Biochemist: The target is a thiol-disulfide isomerase or thioredoxin from Chitinophaga, possibly just one domain of it.

Target sequence: MFMRLSQLLLATGLLFSTVSFAQSQGSFTESRTADGVKVLKGKVPLQTLMNDSAFRWFYTGVNKYQPGSSAAVDFIKSKRTKFNVVAIGGTWDPASQDALPKLVKILILASYSTETIDIYGVDQKNDAGVNVPFKFKRIPTFIITREGKEVGRINGNPEGSNIETELSQILLKATKNDKPDPAPEQ

Starting binder, a 69-residue minibinder: QKEEDETERLYRQAKEILKAAAKGDKEEQAKILEKLKKKLDEMEKGNNPLAFIIEYAYEKLYRKYEEEQ

A model of the two together, with the target as the first chain:
Amino acid sequence: MFMRLSQLLLATGLLFSTVSFAQSQGSFTESRTADGVKVLKGKVPLQTLMNDSAFRWFYTGVNKYQPGSSAAVDFIKSKRTKFNVVAIGGTWDPASQDALPKLVKILILASYSTETIDIYGVDQKNDAGVNVPFKFKRIPTFIITREGKEVGRINGNPEGSNIETELSQILLKATKNDKPDPAPEQ
Amino acid sequence: QKEEDETERLYRQAKEILKAAAKGDKEEQAKILEKLKKKLDEMEKGNNPLAFIIEYAYEKLYRKYEEEQ
Repeated sequence: MFMRLSQLLLATGLLFSTVSFAQSQGSFTESRTADGVKVLKGKVPLQTLMNDSAFRWFYTGVNKYQPGSSAAVDFIKSKRTKFNVVAIGGTWDPASQDALPKLVKILILASYSTETIDIYGVDQKNDAGVNVPFKFKRIPTFIITREGKEVGRINGNPEGSNIETELSQILLKATKNDKPDPAPEQ
Repeated sequence: QKEEDETERLYRQAKEILKAAAKGDKEEQAKILEKLKKKLDEMEKGNNPLAFIIEYAYEKLYRKYEEEQ
């Protein structure tokens, strides 16, 4: 009785401190490259990329990108509830730093629910340190899924195309046999 | 993007078709849907990367066609 409140606060405090600290860092771990670039390894919340000044390239890239095709963005918007995205990349990797902000900008403009994007960060050995539900050979890789199954993927290597057009082509093929949705106010 | 002018040109044409179809009756809309479907099929057989534009137009008109009072 005497220390019940103190014992409860201590046990609750330890649980909150341990759980909060582990949960805030338990999805991913942090390290740095030899050049001092911050590396996130594991499952990375989009908010982490938005809110950490070490990832200014992300916010700047989202603001700068202007998709080359309004048609592609409009088509993606018409499909915005029909797919999910798994993005695999490295916060230290220049190709990932170029492509991930573009992907997110496209999805914002398409009114996609960006909180549903699954982002996996890898270290310089391309190891995420957690289970990534899809195999990949290089980074960045954006995997498009429907009902948990891969329907296509985008390598963020710029080879004469852009992400919004490649995503539109994947969605066209993946939804070919869907009936068009009824009125949008559902 | 190397095909941007072609992409925007096709998208404008698609929007013009939709605008014209919106003024048509249901029979006229059905004919346009059939034409869009044939065009989409031709583009897909040719591996045209812009086929999603015609699919977009088809789906927009199909929704209006199904929404009639």

Where does it sit?

Structural biologist: Against two helical stretches of the target, S70 to K79 and T165 to T175, and the loops around G68, N162 and P180. The binder mainly uses its first and third helices. Structures and outcomes here are all computed, and none has been tested experimentally.

Biochemist: I'm tempted to drop the binder mutation G46A from the panel. Would I miss a better binder?

Structural biologist: No, predicted binding is about the same. Position 46, in the second helix, has no lasting contact with the target as glycine or alanine. The starting design remains the running best.

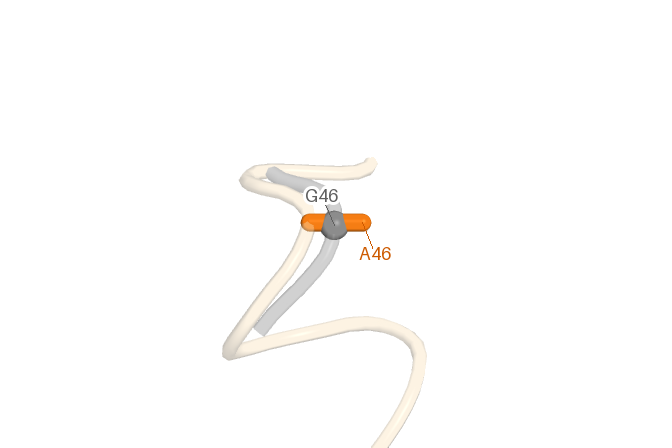
G46A, with no target residue near enough to draw; close-ups show old side chains in gray, new ones in orange and target residues in blue. Only one of the repeated predictions is pictured each time, with dashes for its possible hydrogen bonds; a bond that most other predictions lack is treated as absent in the text.

Biochemist: With Q1S, is binding tightened or loosened?

Structural biologist: Seemingly neither, in the prediction. Neither glutamine nor serine at the binder's N-terminus engages the target, so Q1 stays.

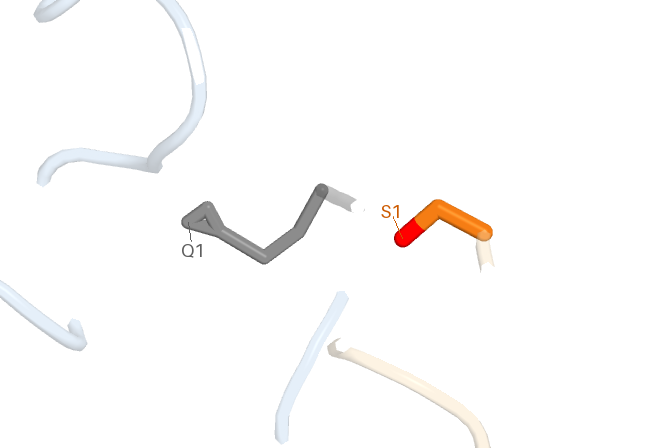
Q1S, with the old binder laid onto the new pose and no target residue close enough to draw.

Biochemist: My supervisor wants to know whether the Q1M, Y11W, R63M mutant beats the running best.

Structural biologist: No, it's predicted to be far poorer, with no reliable placement on the target. Y11, in the first helix, lies against target A71 and hydrogen-bonds to D74. Tryptophan is bulkier and lacks that hydroxyl, which may matter. But the third helix also gives up R63, which touches target D181, so I can't blame one mutation.

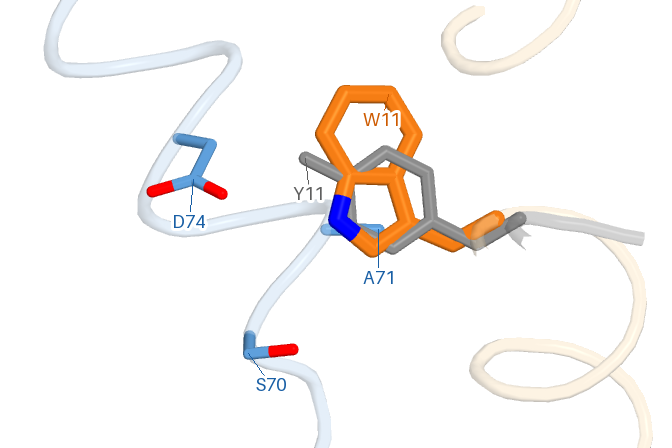
Y11W beside target S70, A71 and D74.

Biochemist: Would dropping the E4L, P49S, Y62H mutant cost me a better binder?

Structural biologist: No, drop it; predicted binding falls sharply and the pose becomes uncertain. In the running best, E4 rests on target G68, Y62 on target P180, and the backbone of loop residue P49 hydrogen-bonds to target Q169. Serine might loosen a loop that proline holds rigid, while leucine puts a greasy group by a polar stretch. Either could contribute, as could the smaller ring at 62.

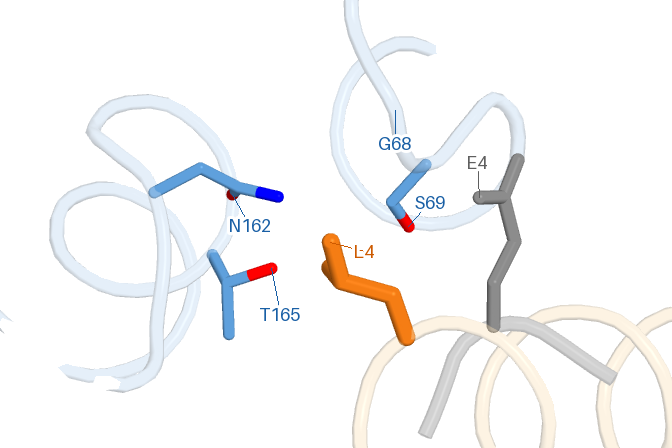
E4L near target G68, S69, N162 and T165.

Biochemist: Does I53Y tighten or loosen binding?

Structural biologist: It loosens it greatly, by the look of the model, which finds no convincing arrangement. I53, in the third helix, sits against target A71. Since this mutation comes alone, the loss is its own, and I infer that the space suits a compact hydrophobic side chain but cannot take a long aromatic one.

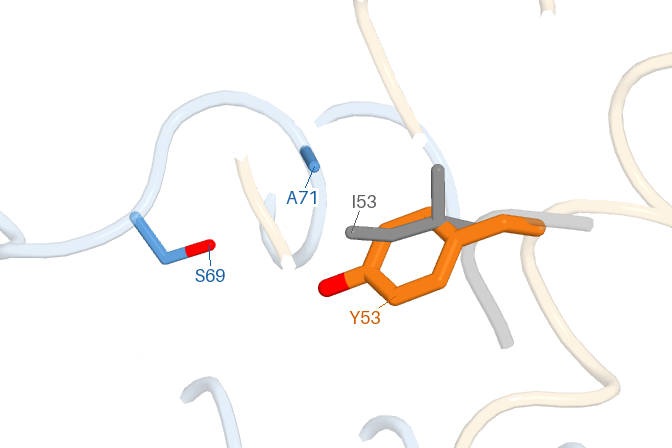
I53Y next to target S69 and A71.

Biochemist: Is the Q1G, P49Y, E59K mutant a better binder than the running best?

Structural biologist: No, it's expected to be much poorer, and its position is unresolved. Binder E59 forms a salt bridge with target K79, so lysine would put like charges together. The loop also trades its proline for a large ring. Both are plausible causes, whereas Q1 has no contact to lose.

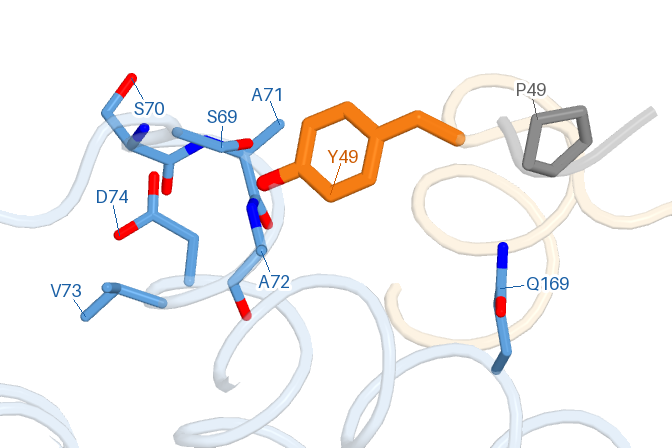
P49Y laid onto the earlier design's pose, near target S69 through D74 and Q169.

Biochemist: I'm inclined to leave out Y62A with E67L. Would I be missing anything?

Structural biologist: No, modelled binding declines steeply. Toward the binder's C-terminus, Y62 leans on target P180 and E67 on target A183, and neither replacement keeps a steady contact. Aromatic rings stack well on proline, and alanine cannot reach as far. That loop seems to be a real part of the site, though the two losses can't be separated.

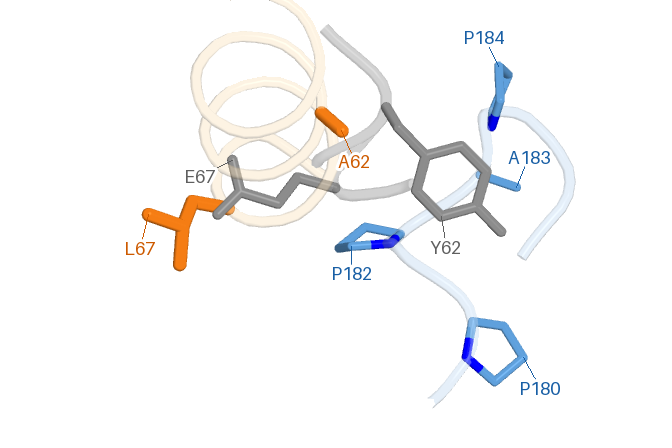
Y62A and E67L by target P180, P182, A183 and P184.

Biochemist: With Y11T, Y56K and E59Y together, is binding tighter or looser?

Structural biologist: Far looser, going by the prediction, with no trustworthy pose. Binder Y56 covers target D74, F75 and S78, and lysine offers no ring to spread over that surface. Threonine is probably too short to copy Y11's bond to D74, and tyrosine at 59 has no charge to pair with K79. All of these face the same target helix.

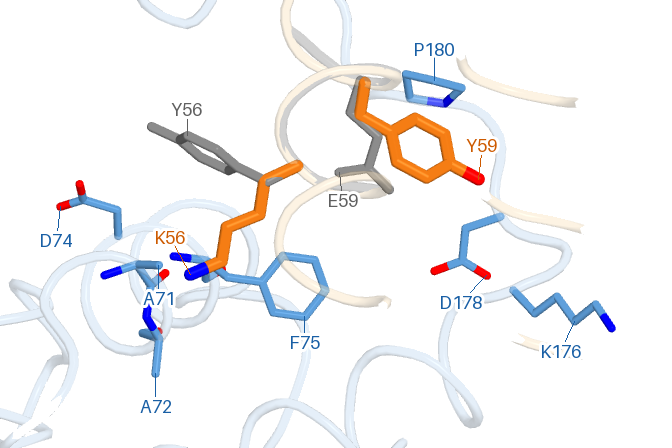
Y56K and E59Y laid onto the earlier design's pose, with target residues including D74, F75, K176 and P180.

Biochemist: My supervisor also asks about T7S, E8Q and R63Q. Is that mutant better than the running best?

Structural biologist: Yes, it's the better binder in the prediction, and becomes the running best. T7 only grazes target S69 and A71, whereas S7 hydrogen-bonds to S69; perhaps losing the methyl lets the hydroxyl settle into place. Yet Q8 gives up E8's hydrogen bonds to target S70 and merely brushes G68, and Q63 loses the contact with D181. The contacts alone don't explain the net gain.

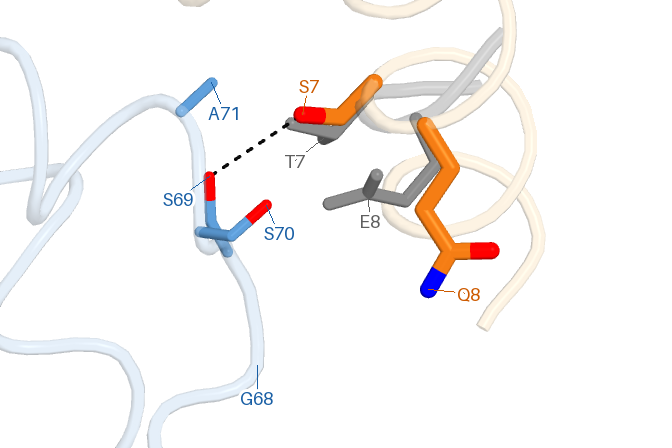
T7S and E8Q beside target G68, S69, S70 and A71.

Biochemist: Could I drop the E44L, F52I, Y56Q mutant without missing a better binder?

Structural biologist: Yes, drop it; computed binding is much weaker, and no dependable complex emerges. Binder F52 bridges both target helices, touching A71, A72, F75 and S168. Removing its ring along with Y56's probably hollows out the hydrophobic centre. E44 only skims target L172 and K176 in the running best, so it looks the lesser suspect.

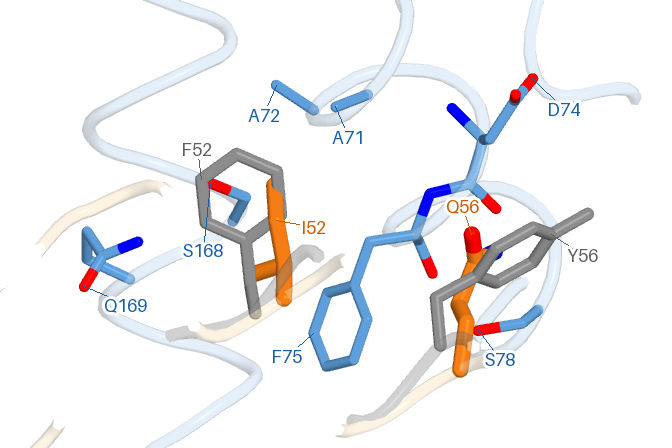
F52I and Y56Q facing target residues including A71, F75, S78 and S168.

Biochemist: Do E4D and E55M tighten or loosen binding?

Structural biologist: They tighten it, by the look of the prediction, and both join the running best. E4 is by now only just touching target G68; the shorter aspartate sits against it and hydrogen-bonds to N162. M55 keeps the glutamate's contacts with target F75 and L172 and adds K176. Methionine should suit those hydrophobic neighbours better than a charge does, but either mutation could be responsible.

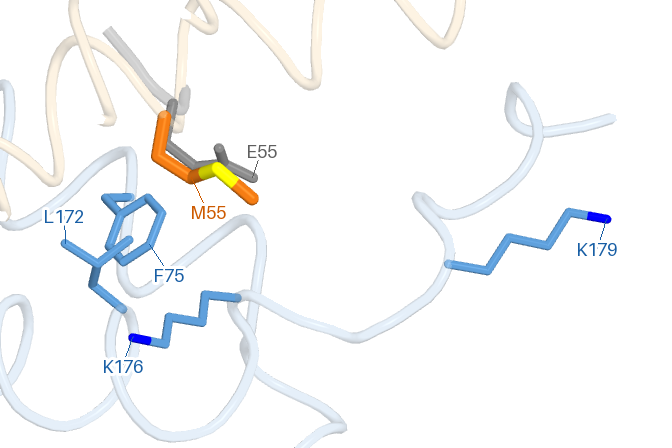
E55M with target F75, L172, K176 and K179.

Biochemist: Is the Q8E version a better binder than the running best?

Structural biologist: Yes, it's predicted to be better, and it takes over as the running best. In place of glutamine's faint touch on target G68, the restored glutamate rests on S70 and hydrogen-bonds to its side chain and backbone. A carboxylate is a good acceptor for the free backbone NH groups at the start of a helix. This suggests the earlier triple mutant gained in spite of E8Q.

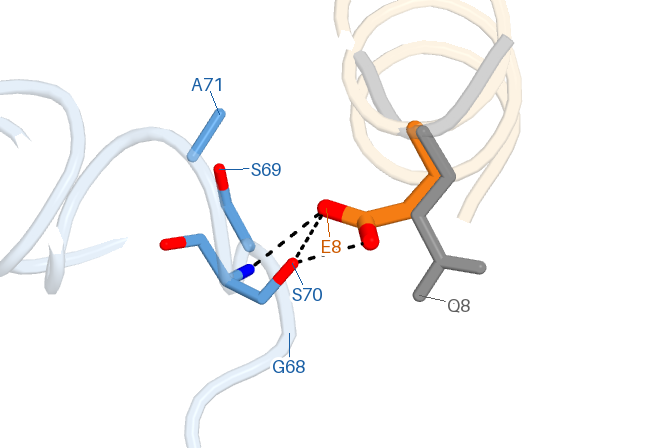
Q8E near target G68, S69, S70 and A71.

Biochemist: I'm tempted to cut the D4N, P49N, F52L mutant. Would I lose a better binder?

Structural biologist: No, expected binding drops a long way, and the docking is doubtful. Leucine is hydrophobic but may not fill F52's place, which now extends to target L172. Asparagine at 49 removes the proline's rigidity near target Q169, and at 4 it removes the charge beside N162. Their shares are unknown.

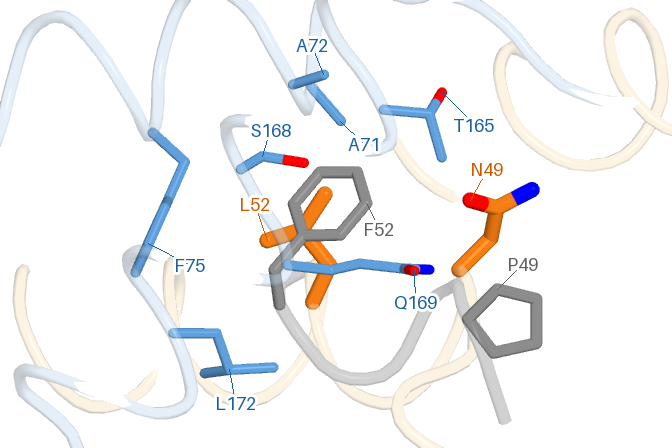
F52L and P49N among target residues including A71, F75, Q169 and L172.

Biochemist: With S7G, E59M and E67K, is binding tightened or loosened?

Structural biologist: Loosened a great deal in the model, which cannot place the binder with confidence. Glycine has no hydroxyl for target S69 and tends to weaken helices. Methionine cannot form the salt bridge to K79, and lysine reverses the charge beside A183. Every replacement of E59 so far removes its negative charge, but always alongside other mutations.

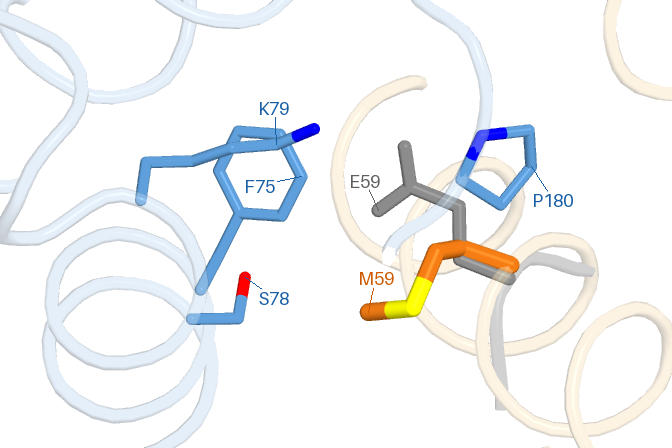
E59M laid onto the earlier design's pose, near target F75, S78, K79 and P180.

Biochemist: For my supervisor, does P49L with Q63Y improve on the running best?

Structural biologist: No, it's a far poorer binder by prediction, without a credible pose. In the running best, Q63 now hydrogen-bonds to the backbone of target D181 and touches A183, and a rigid tyrosine may not manage that. Serine, tyrosine, asparagine and leucine at 49 all appear in much weaker mutants, which hints that proline shapes the loop for its bond to Q169, although none is tested alone.

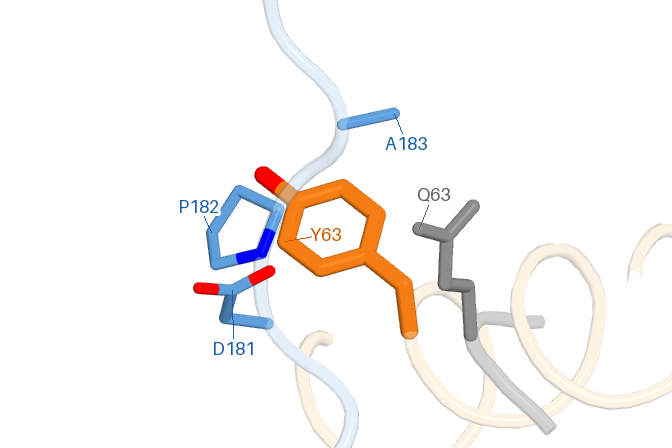
Q63Y beside target D181, P182 and A183.

Biochemist: Which design is best overall?

Structural biologist: The one carrying E4D, T7S, E55M and R63Q, with the original E8 restored. It has a confidently modelled interface and is predicted to bind far better than the start.

Final sequence: QKEDDESERLYRQAKEILKAAAKGDKEEQAKILEKLKKKLDEMEKGNNPLAFIIMYAYEKLYQKYEEEQ

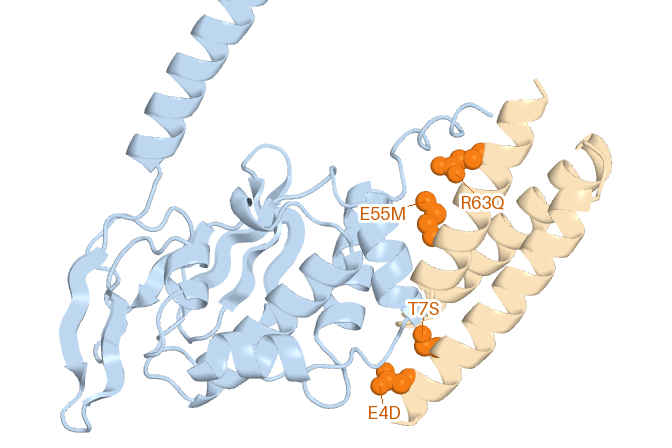
The whole final complex, with the target pale blue, the binder pale orange and side chains that differ from the start as orange spheres.

Biochemist: So what does this target want from a binder?

Structural biologist: The predictions favor a hydrophobic centre with polar edges. Binder F52 and Y56 lay rings over the target helix bearing F75, M55 reaches F75 and L172, and a compact I53 meets A71. On the first helix, they favor D4 for target N162, S7 for S69, E8 for S70 and Y11 for D74. Elsewhere, keep P49 by target Q169, acidic E44 and E59 opposite K176 and K79, and Y62, Q63 and E67 along the loop from P180 to A183.

The clearest things to avoid are tyrosine at 53 and glutamine in place of E8, since those comparisons stand alone. Stripping the aromatic rings, replacing P49 or removing E59's charge also looks unfavorable, though that evidence comes from combined mutations.